Substitutions in a minibinder against an mRNA interferase

The target is an mRNA interferase from the Terrabacteria group: MSAARPLLRRGHIVLVDLDPTVGSEAAKTRPAIVVGNNTANAAASRSERGVITVVPLTSNTGRVHEFQVLVTARESGLPRDSKAQAEQVRTVAVSRVTSVVGWLGAEQMGAVDDALRLHLAL

The starting binder has 70 residues: STDEWDKIYGSPSMNLAAFLQRALNLGDGDRIQRFFELNSKKVIRKVLAAIEDDPEFAELAQIIRKYLAQ

A model of the two together, with the target as the first chain:
Amino acid sequence: MSAARPLLRRGHIVLVDLDPTVGSEAAKTRPAIVVGNNTANAAASRSERGVITVVPLTSNTGRVHEFQVLVTARESGLPRDSKAQAEQVRTVAVSRVTSVVGWLGAEQMGAVDDALRLHLAL
Amino acid sequence: STDEWDKIYGSPSMNLAAFLQRALNLGDGDRIQRFFELNSKKVIRKVLAAIEDDPEFAELAQIIRKYLAQ
Repeated sequence: MSAARPLLRRGHIVLVDLDPTVGSEAAKTRPAIVVGNNTANAAASRSERGVITVVPLTSNTGRVHEFQVLVTARESGLPRDSKAQAEQVRTVAVSRVTSVVGWLGAEQMGAVDDALRLHLAL
Repeated sequence: STDEWDKIYGSPSMNLAAFLQRALNLGDGDRIQRFFELNSKKVIRKVLAAIEDDPEFAELAQIIRKYLAQ
């Protein structure tokens, strides 16, 4: 058996293969914030077929909409500033997660929660 | 996409090295330790292999070697 899958929690920033390419080479790897509840995250972390829910990060920080969150390199531990795009929230197979590369504190996760509520009209 | 993450995350091992190097530059030993706890030693060995001959990462490589020797 290969290396154990990390235990994923809300606020972890993971590297994921988000877009398996068609006719192209390797899938593109992107950072994303884990936003699913931790009960579901724990179940997915134990499963080879589990899914998690994530909000992707982009390095394009030129304009940050109300349903988006600026995530600074200092706050996240990422190598540069990024933007959490709550409007692109999605599920990914846990097998697409390769590593944990950062995490957000409670204040930044609160902002992500607000962006999700706004986007989803909750 | 024109996202700079394609350039950075095209090598997962180099991305992890960059994350750890930033934490080292900031003196954030707790972040380095949590990084080691959250990622498998198999992943950490791949990071070491990617950087061990690069003088830019010499201090980080020593920290990783010490961790892996435990």

Every structure here is computed rather than measured, so read each effect on binding as a prediction.

What happens when p.Glu4Asn removes a negative charge from the first helix of the starting binder, which cannot be placed reliably on the target? The variant is predicted to bind about as well, and its placement is still uncertain, leaving no contacts to interpret. The starting design remains the parent, the best design so far, on which the next step builds.

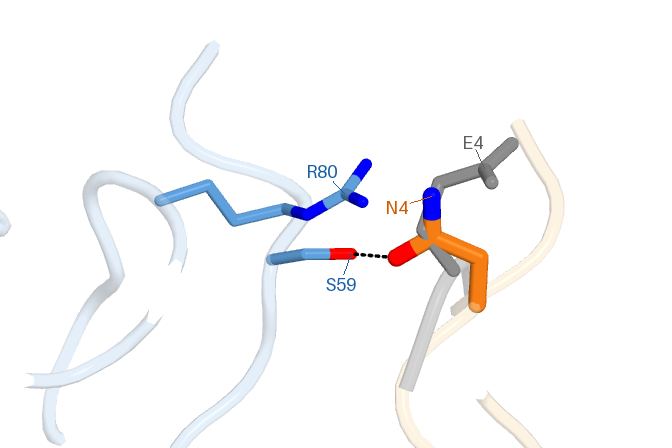
The binder's p.Glu4Asn, with the old side chain gray, the new one orange, and target Ser59 and Arg80 blue. Only one of the repeated predictions is pictured each time, with dashes for its possible hydrogen bonds; the text goes by what most predictions agree on, which may be fewer bonds.

And what if p.Phe19Arg puts a positive charge in the second helix, replacing a ring whose partners are unknown? This design is predicted to bind worse and is set aside. It too lacks a dependable pose, so a preference for a nonpolar residue here is only a guess.

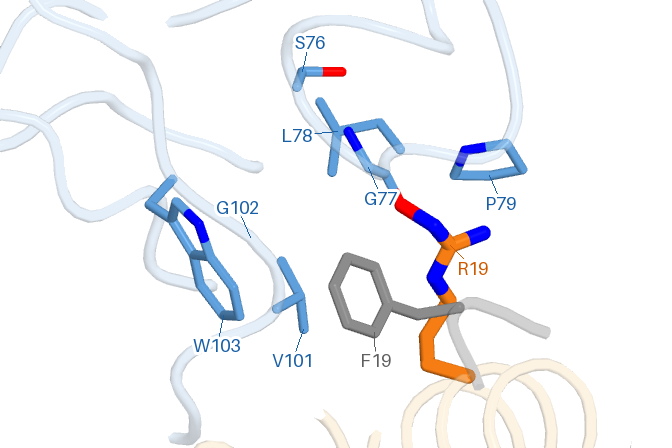
The binder's p.Phe19Arg, with target Gly77, Leu78, Pro79 and Val101.

Binder Asn15, also in the second helix, has no assignable contacts either. What does p.Asn15Phe do? It is predicted to bind far better, and this design becomes the parent. The binder now has a defined position, with the new ring against target Leu15, Pro31, Leu78 and Pro79. These residues form a nonpolar patch, which a phenyl ring probably covers more favorably than a small amide that must give up hydrogen bonds to water.

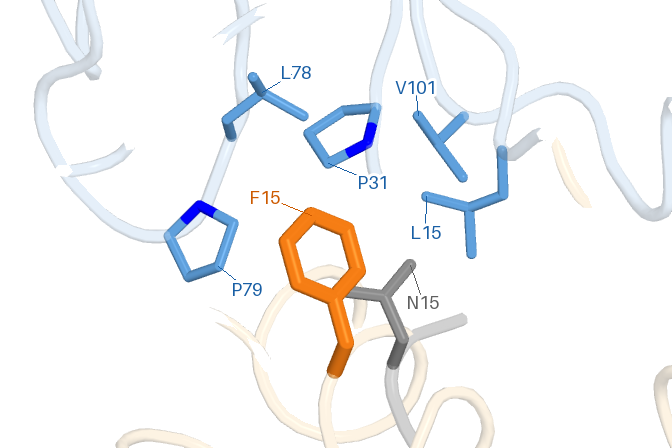
The binder's p.Asn15Phe, with target Leu15, Pro31, Leu78, Pro79 and Val101.

In the binder's first helix, Trp5 lies against target Pro31, Leu57, Thr58, Ser59, Arg80 and Ser82, and hydrogen-bonds to the Leu57 backbone. How does p.Trp5Gln fare? Predicted binding is far worse, so tryptophan stays. The binder shifts, and Gln5 makes only a backbone hydrogen bond to target Ser59, while other contacts rearrange. Glutamine can donate a hydrogen bond, but it presumably cannot replace the broad surface of an indole ring.

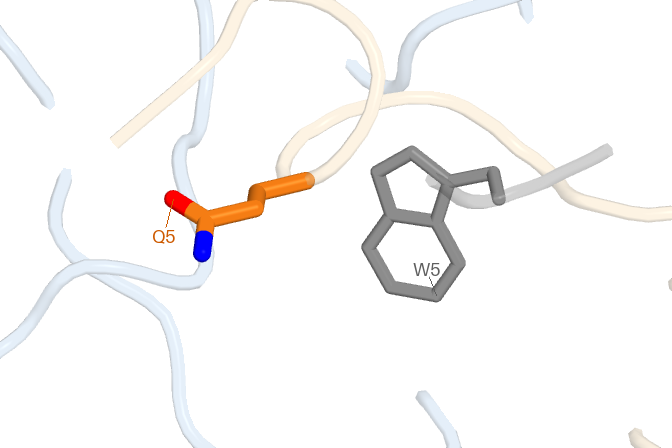
The binder's p.Trp5Gln, with the old binder overlaid on the new pose.

What should we expect from p.Asp6Met together with p.Val43Pro? Binder Asp6, in the first helix, only grazes target Lys28 and Thr29, and binder Val43, in the fourth, only grazes target Thr98 and Ser99. The pair is predicted to bind better, and both substitutions pass into the parent. Met6 rests on target Thr29, while Pro43 just reaches target Thr98. Elsewhere, binder Leu38 gains target Trp103, and binder Phe15 loses target Pro31. Added nonpolar contact may account for the gain, but neither substitution can be credited alone.

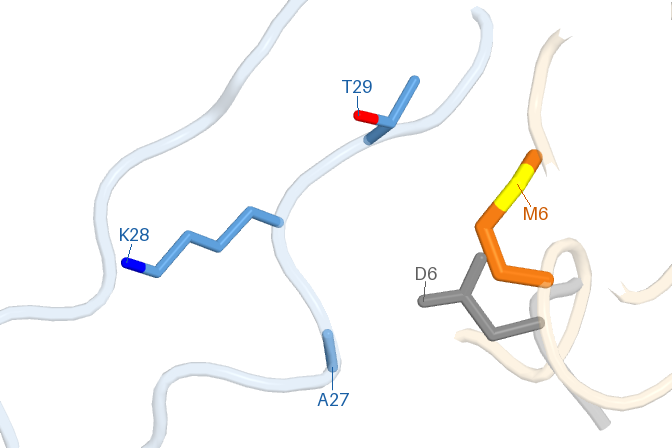
The binder's p.Asp6Met, with target Ala27, Lys28 and Thr29.

In this parent, Phe19 of the second helix meets target Gly77, Leu78 and Val101. What follows when p.Phe19Val shrinks it? The smaller variant is predicted to bind better and becomes the parent. Val19 sits against target Pro79, binder Pro43 gains target Ser99, and binder Arg31 loses a hydrogen bond to the target's Ser76 backbone. With arginine worse than phenylalanine and valine better, a reasonable inference is that a compact nonpolar side chain lets this helix settle most comfortably.

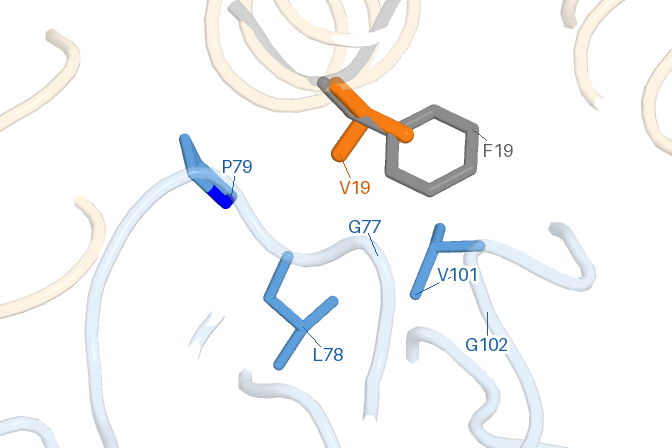
The binder's p.Phe19Val, with target Gly77, Leu78, Pro79 and Val101.

Ser40, in a binder loop, lightly brushes target Ala4. Does the longer, charged side chain of p.Ser40Glu matter? Predicted binding hardly moves, and the parent stands. Glu40 reaches target Pro6, while binder Pro43 loses its contact with target Ser99, so the step may simply exchange one minor contact for another.

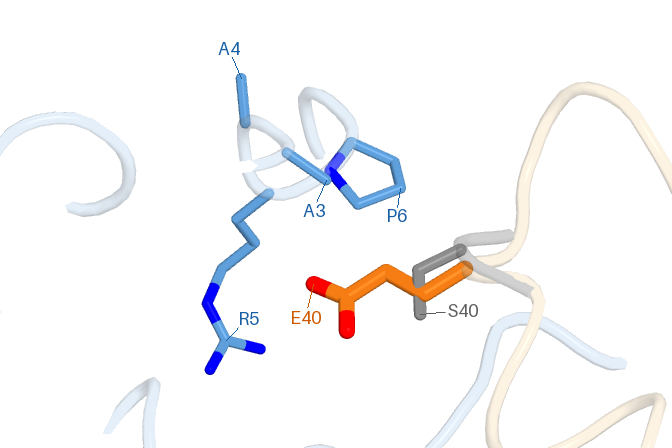
The binder's p.Ser40Glu, with target Ala4, Arg5 and Pro6.

Back in the first helix, binder Glu4 now hydrogen-bonds to target Ser59. What comes of p.Glu4Leu? It is predicted to bind about as well as the parent and is not kept. Leucine cannot form that side-chain bond and only skims Ser59. The bond is probably worth little, as is common where water can satisfy both partners.

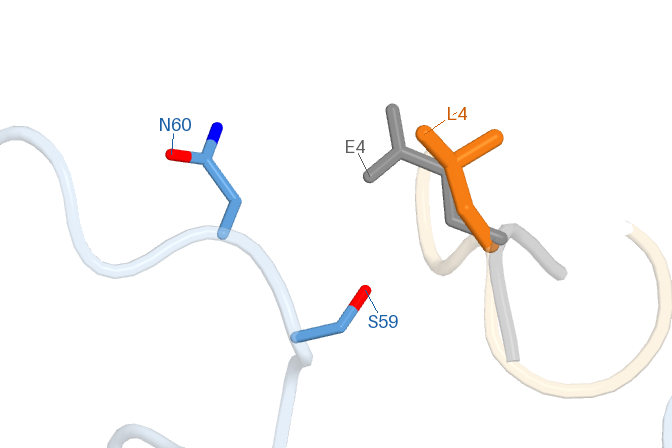
The binder's p.Glu4Leu, with target Ser59 and Asn60.

Binder Arg31, in the third helix, leans on target Trp103. Binder Asn39, in the following loop, touches target Ser99 and Val100 and hydrogen-bonds to the Val100 backbone. Where do p.Arg31Ala and p.Asn39Leu together lead? The design is predicted to bind far worse, and both are dropped. Ala31 scarcely reaches Trp103, and Leu39 keeps its neighbors but loses the hydrogen bond. Nearby packing changes too, with binder Leu38 leaving target Val100 and binder Phe35 gaining target Gly102 and Trp103. Either substitution could be responsible, and this step cannot separate them.

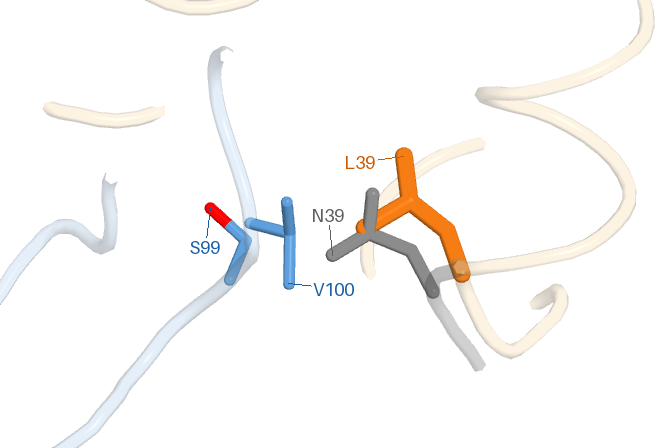
The binder's p.Asn39Leu, with target Ser99 and Val100.

How does the first helix take a proline, with p.Asp3Pro at a residue that only just meets target Lys28? The predicted binding is about the same, so the parent is retained. Pro3 makes a backbone hydrogen bond to target Ser59. Proline is often tolerated in the first turn of a helix, where its missing amide hydrogen is not needed, and that may apply here.

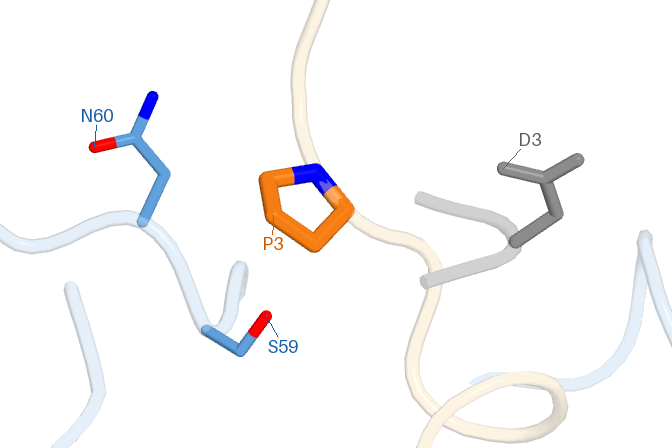
The binder's p.Asp3Pro, old binder overlaid on the new pose, with target Ser59 and Asn60.

Binder Ile8, in the first helix, lies along target Arg80. What is the effect of p.Ile8Lys? The variant is predicted to bind much like the parent and is not carried forward. Lys8 brings a positive charge close to that of Arg80, but both side chains are long and flexible, and they may ease the repulsion by turning their tips toward water.

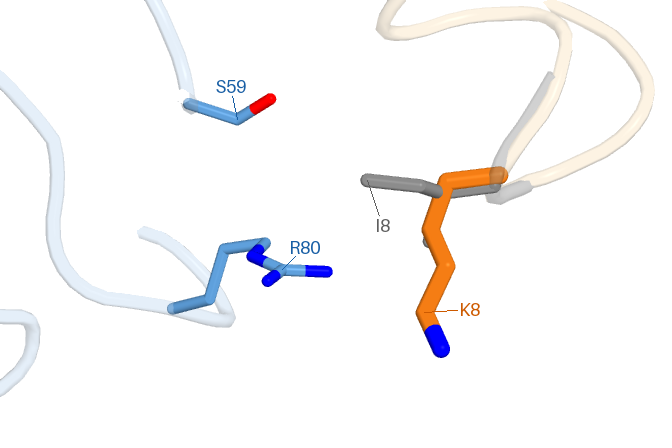
The binder's p.Ile8Lys, with target Ser59 and Arg80.

What about lysine in the second helix, where p.Phe15Lys replaces a ring now touching target Leu15, Leu78, Pro79 and Val101? Here the design is predicted to bind worse, and phenylalanine stays. Of those partners, Lys15 keeps only target Leu15. Binder Trp5 also loses target Leu57 and Thr58, including its hydrogen bond, though it gains target Pro79. Like asparagine, lysine seems too polar for this patch.

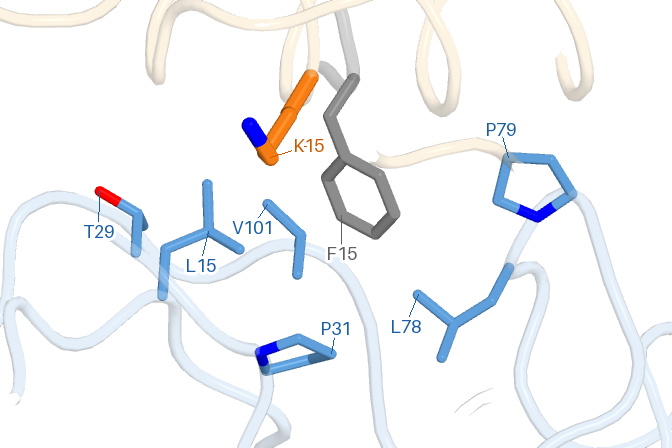
The binder's p.Phe15Lys, with target Leu15, Pro31, Leu78, Pro79 and Val101.

At the start of the first helix, binder Thr2 makes glancing contact with target Arg30 and Gln85. How does p.Thr2Arg compare? It is predicted to bind neither better nor worse, leaving the parent in place. Arg2 only brushes target Ala27, while binder Asp3 gains a salt bridge to target Arg30. This and other new contacts nearby bring no evident benefit, perhaps because the end of the helix is mobile.

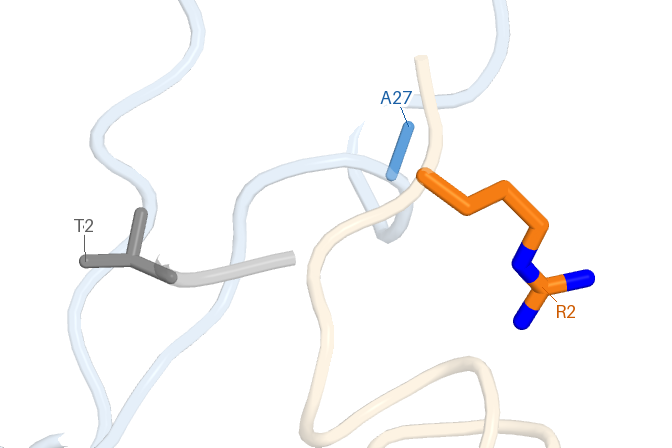
The binder's p.Thr2Arg, old binder overlaid on the new pose, with target Ala27.

Suppose p.Phe15Trp enlarges the ring on the target's nonpolar patch, while p.Phe35Met replaces a third-helix ring that touches target Val101. Which way does the result go? The pair is predicted to bind worse and is discarded. Trp15 keeps the old partners and adds target Pro31, and Met35 adds target Trp103. However, binder Tyr9, Leu16 and Pro43 lose target Arg80, Val101 and Ser99, respectively. The larger ring may displace its neighbors, although the methionine could equally be the cause.

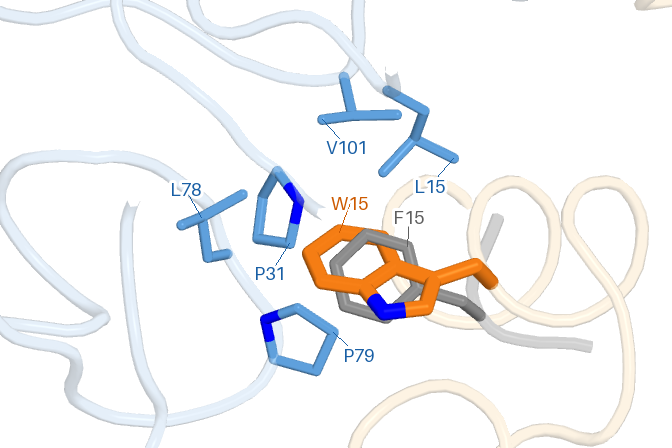
The binder's p.Phe15Trp, with target Leu15, Pro31, Leu78, Pro79 and Val101.

What if p.Asp3Pro comes with p.Glu4Asp, changing both the first-helix residue that skims target Lys28 and the one bonded to target Ser59? Predicted binding stays level, and neither is adopted. Asp4 loses the bond and just reaches target Lys28, but the Pro3 backbone bonds to target Ser59, and binder Thr2 bonds to target Asn60. These polar contacts appear to be interchangeable.

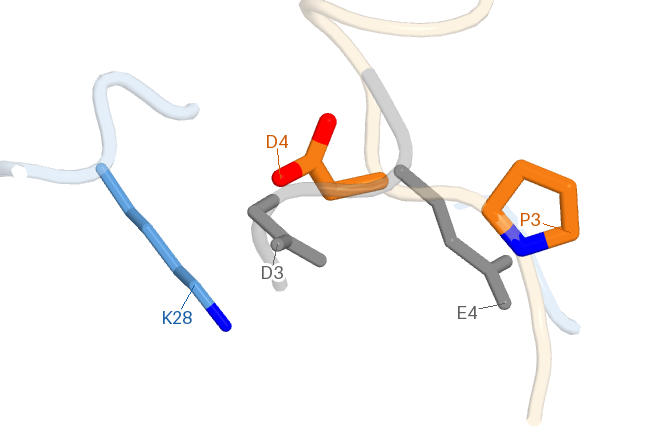
The binder's p.Asp3Pro and p.Glu4Asp, old binder overlaid on the new pose, with target Lys28.

And what does bulk do there, when p.Asp3Trp replaces the aspartate at the fringe of target Lys28? The design is predicted to bind about equally well, so the parent continues. Trp3 lies against target Ala27 and Lys28, and binder Glu4 gains contact with target Thr58 and Ser59. This target loop may be too exposed to reward a large ring.

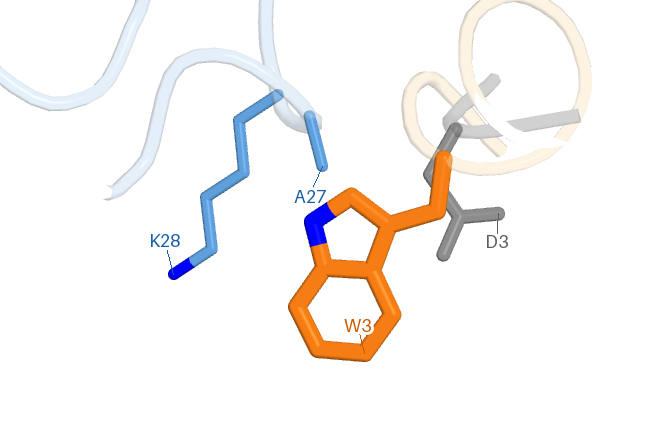
The binder's p.Asp3Trp, with target Ala27 and Lys28.

Recall that the binder's loop residue Asn39 touches target Ser99 and Val100 and bonds to the Val100 backbone. What does p.Asn39Tyr do on its own? It is predicted to bind far worse, and asparagine stays. Tyr39 keeps both neighbors and a hydrogen bond to the same backbone, so its own contacts do not explain the drop. Elsewhere, amid some gains, binder Leu16 loses target Val101 and binder Pro43 loses target Ser99, as in the design carrying Leu39. Perhaps a bulkier residue here disturbs the fit along this target strand.

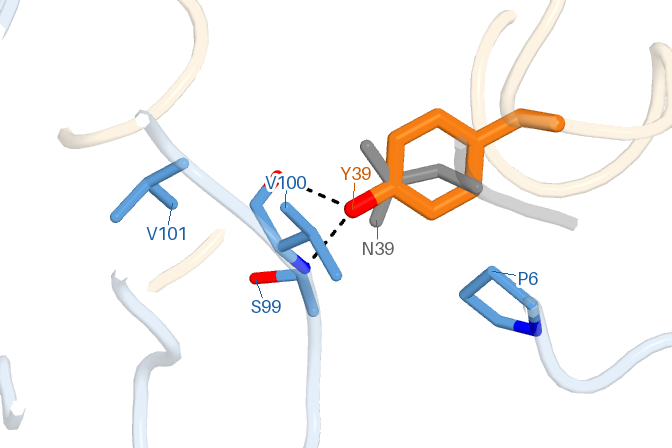
The binder's p.Asn39Tyr, with target Pro6, Ser99, Val100 and Val101.

Binder Leu16, in the second helix, sits against target Leu15 and Val101. Does moving its branch point with p.Leu16Ile make a difference? The two designs are predicted to bind similarly, and the parent is kept. Ile16 holds the same partners, while binder Val19 gains target Leu78 and binder Phe35 gains target Val100. Either isomer seems to supply enough nonpolar surface.

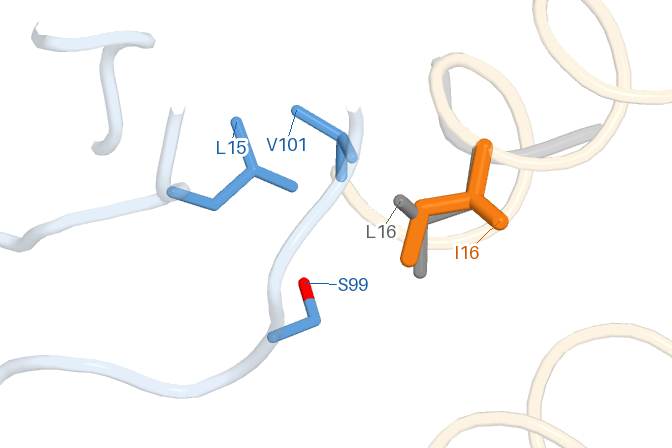
The binder's p.Leu16Ile, with target Leu15, Ser99 and Val101.

What results from pairing p.Asp3Thr, at the first helix's faint contact with target Lys28, with p.Arg31Ser, where the third helix meets target Trp103? Predicted binding is essentially unchanged, and neither is kept. Thr3 touches target Lys28 and Arg30 and hydrogen-bonds to the target backbone at Ala27 and Thr29, while Ser31 hardly reaches Trp103. A gain might be masking a loss, but other changes at binder position 3 are neutral, so Arg31 looks dispensable. That points toward p.Asn39Leu as the costly half of its earlier pairing with p.Arg31Ala, without proving it.

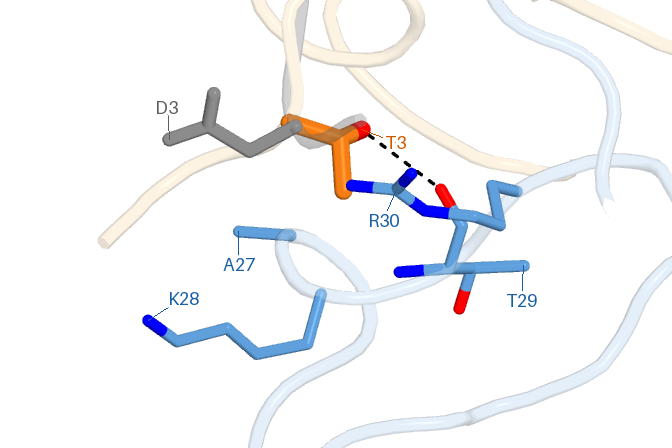
The binder's p.Asp3Thr, with target Ala27, Lys28, Thr29 and Arg30.

The best design overall carries p.Asp6Met, p.Asn15Phe, p.Phe19Val and p.Val43Pro. It is predicted to bind far better than the start, with a confidently modeled interface.

Its sequence is: STDEWMKIYGSPSMFLAAVLQRALNLGDGDRIQRFFELNSKKPIRKVLAAIEDDPEFAELAQIIRKYLAQ

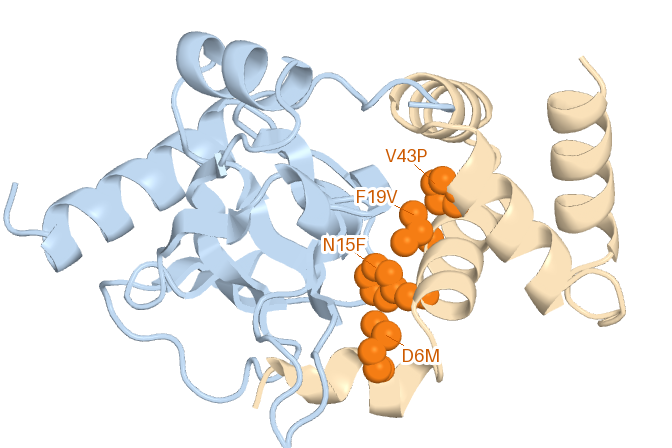
The final complex, with the target pale blue, the binder pale orange, and side chains that differ from the start as orange spheres.

What, then, does this target want from a binder? The predictions favor two aromatic anchors and one small polar residue. Binder Trp5 spans the target surface around Leu57 and bonds to its backbone, binder Phe15 covers target Leu15, Leu78, Pro79 and Val101, and binder Asn39 bonds to the target backbone at Val100. They also favor a compact valine at binder position 19, beside target Pro79, and binder Met6 and Pro43 as a pair.

The same predictions argue against glutamine at binder position 5, polar or charged residues at 15, arginine at 19, and tyrosine or probably leucine at 39. They also disfavor combining Trp15 with Met35 in the binder. Binder positions 2, 3, 4, 8, 16 and 40 tolerate the substitutions tried, but extra contacts there bring no predicted gain, so the fit at positions 5, 15 and 39 comes first.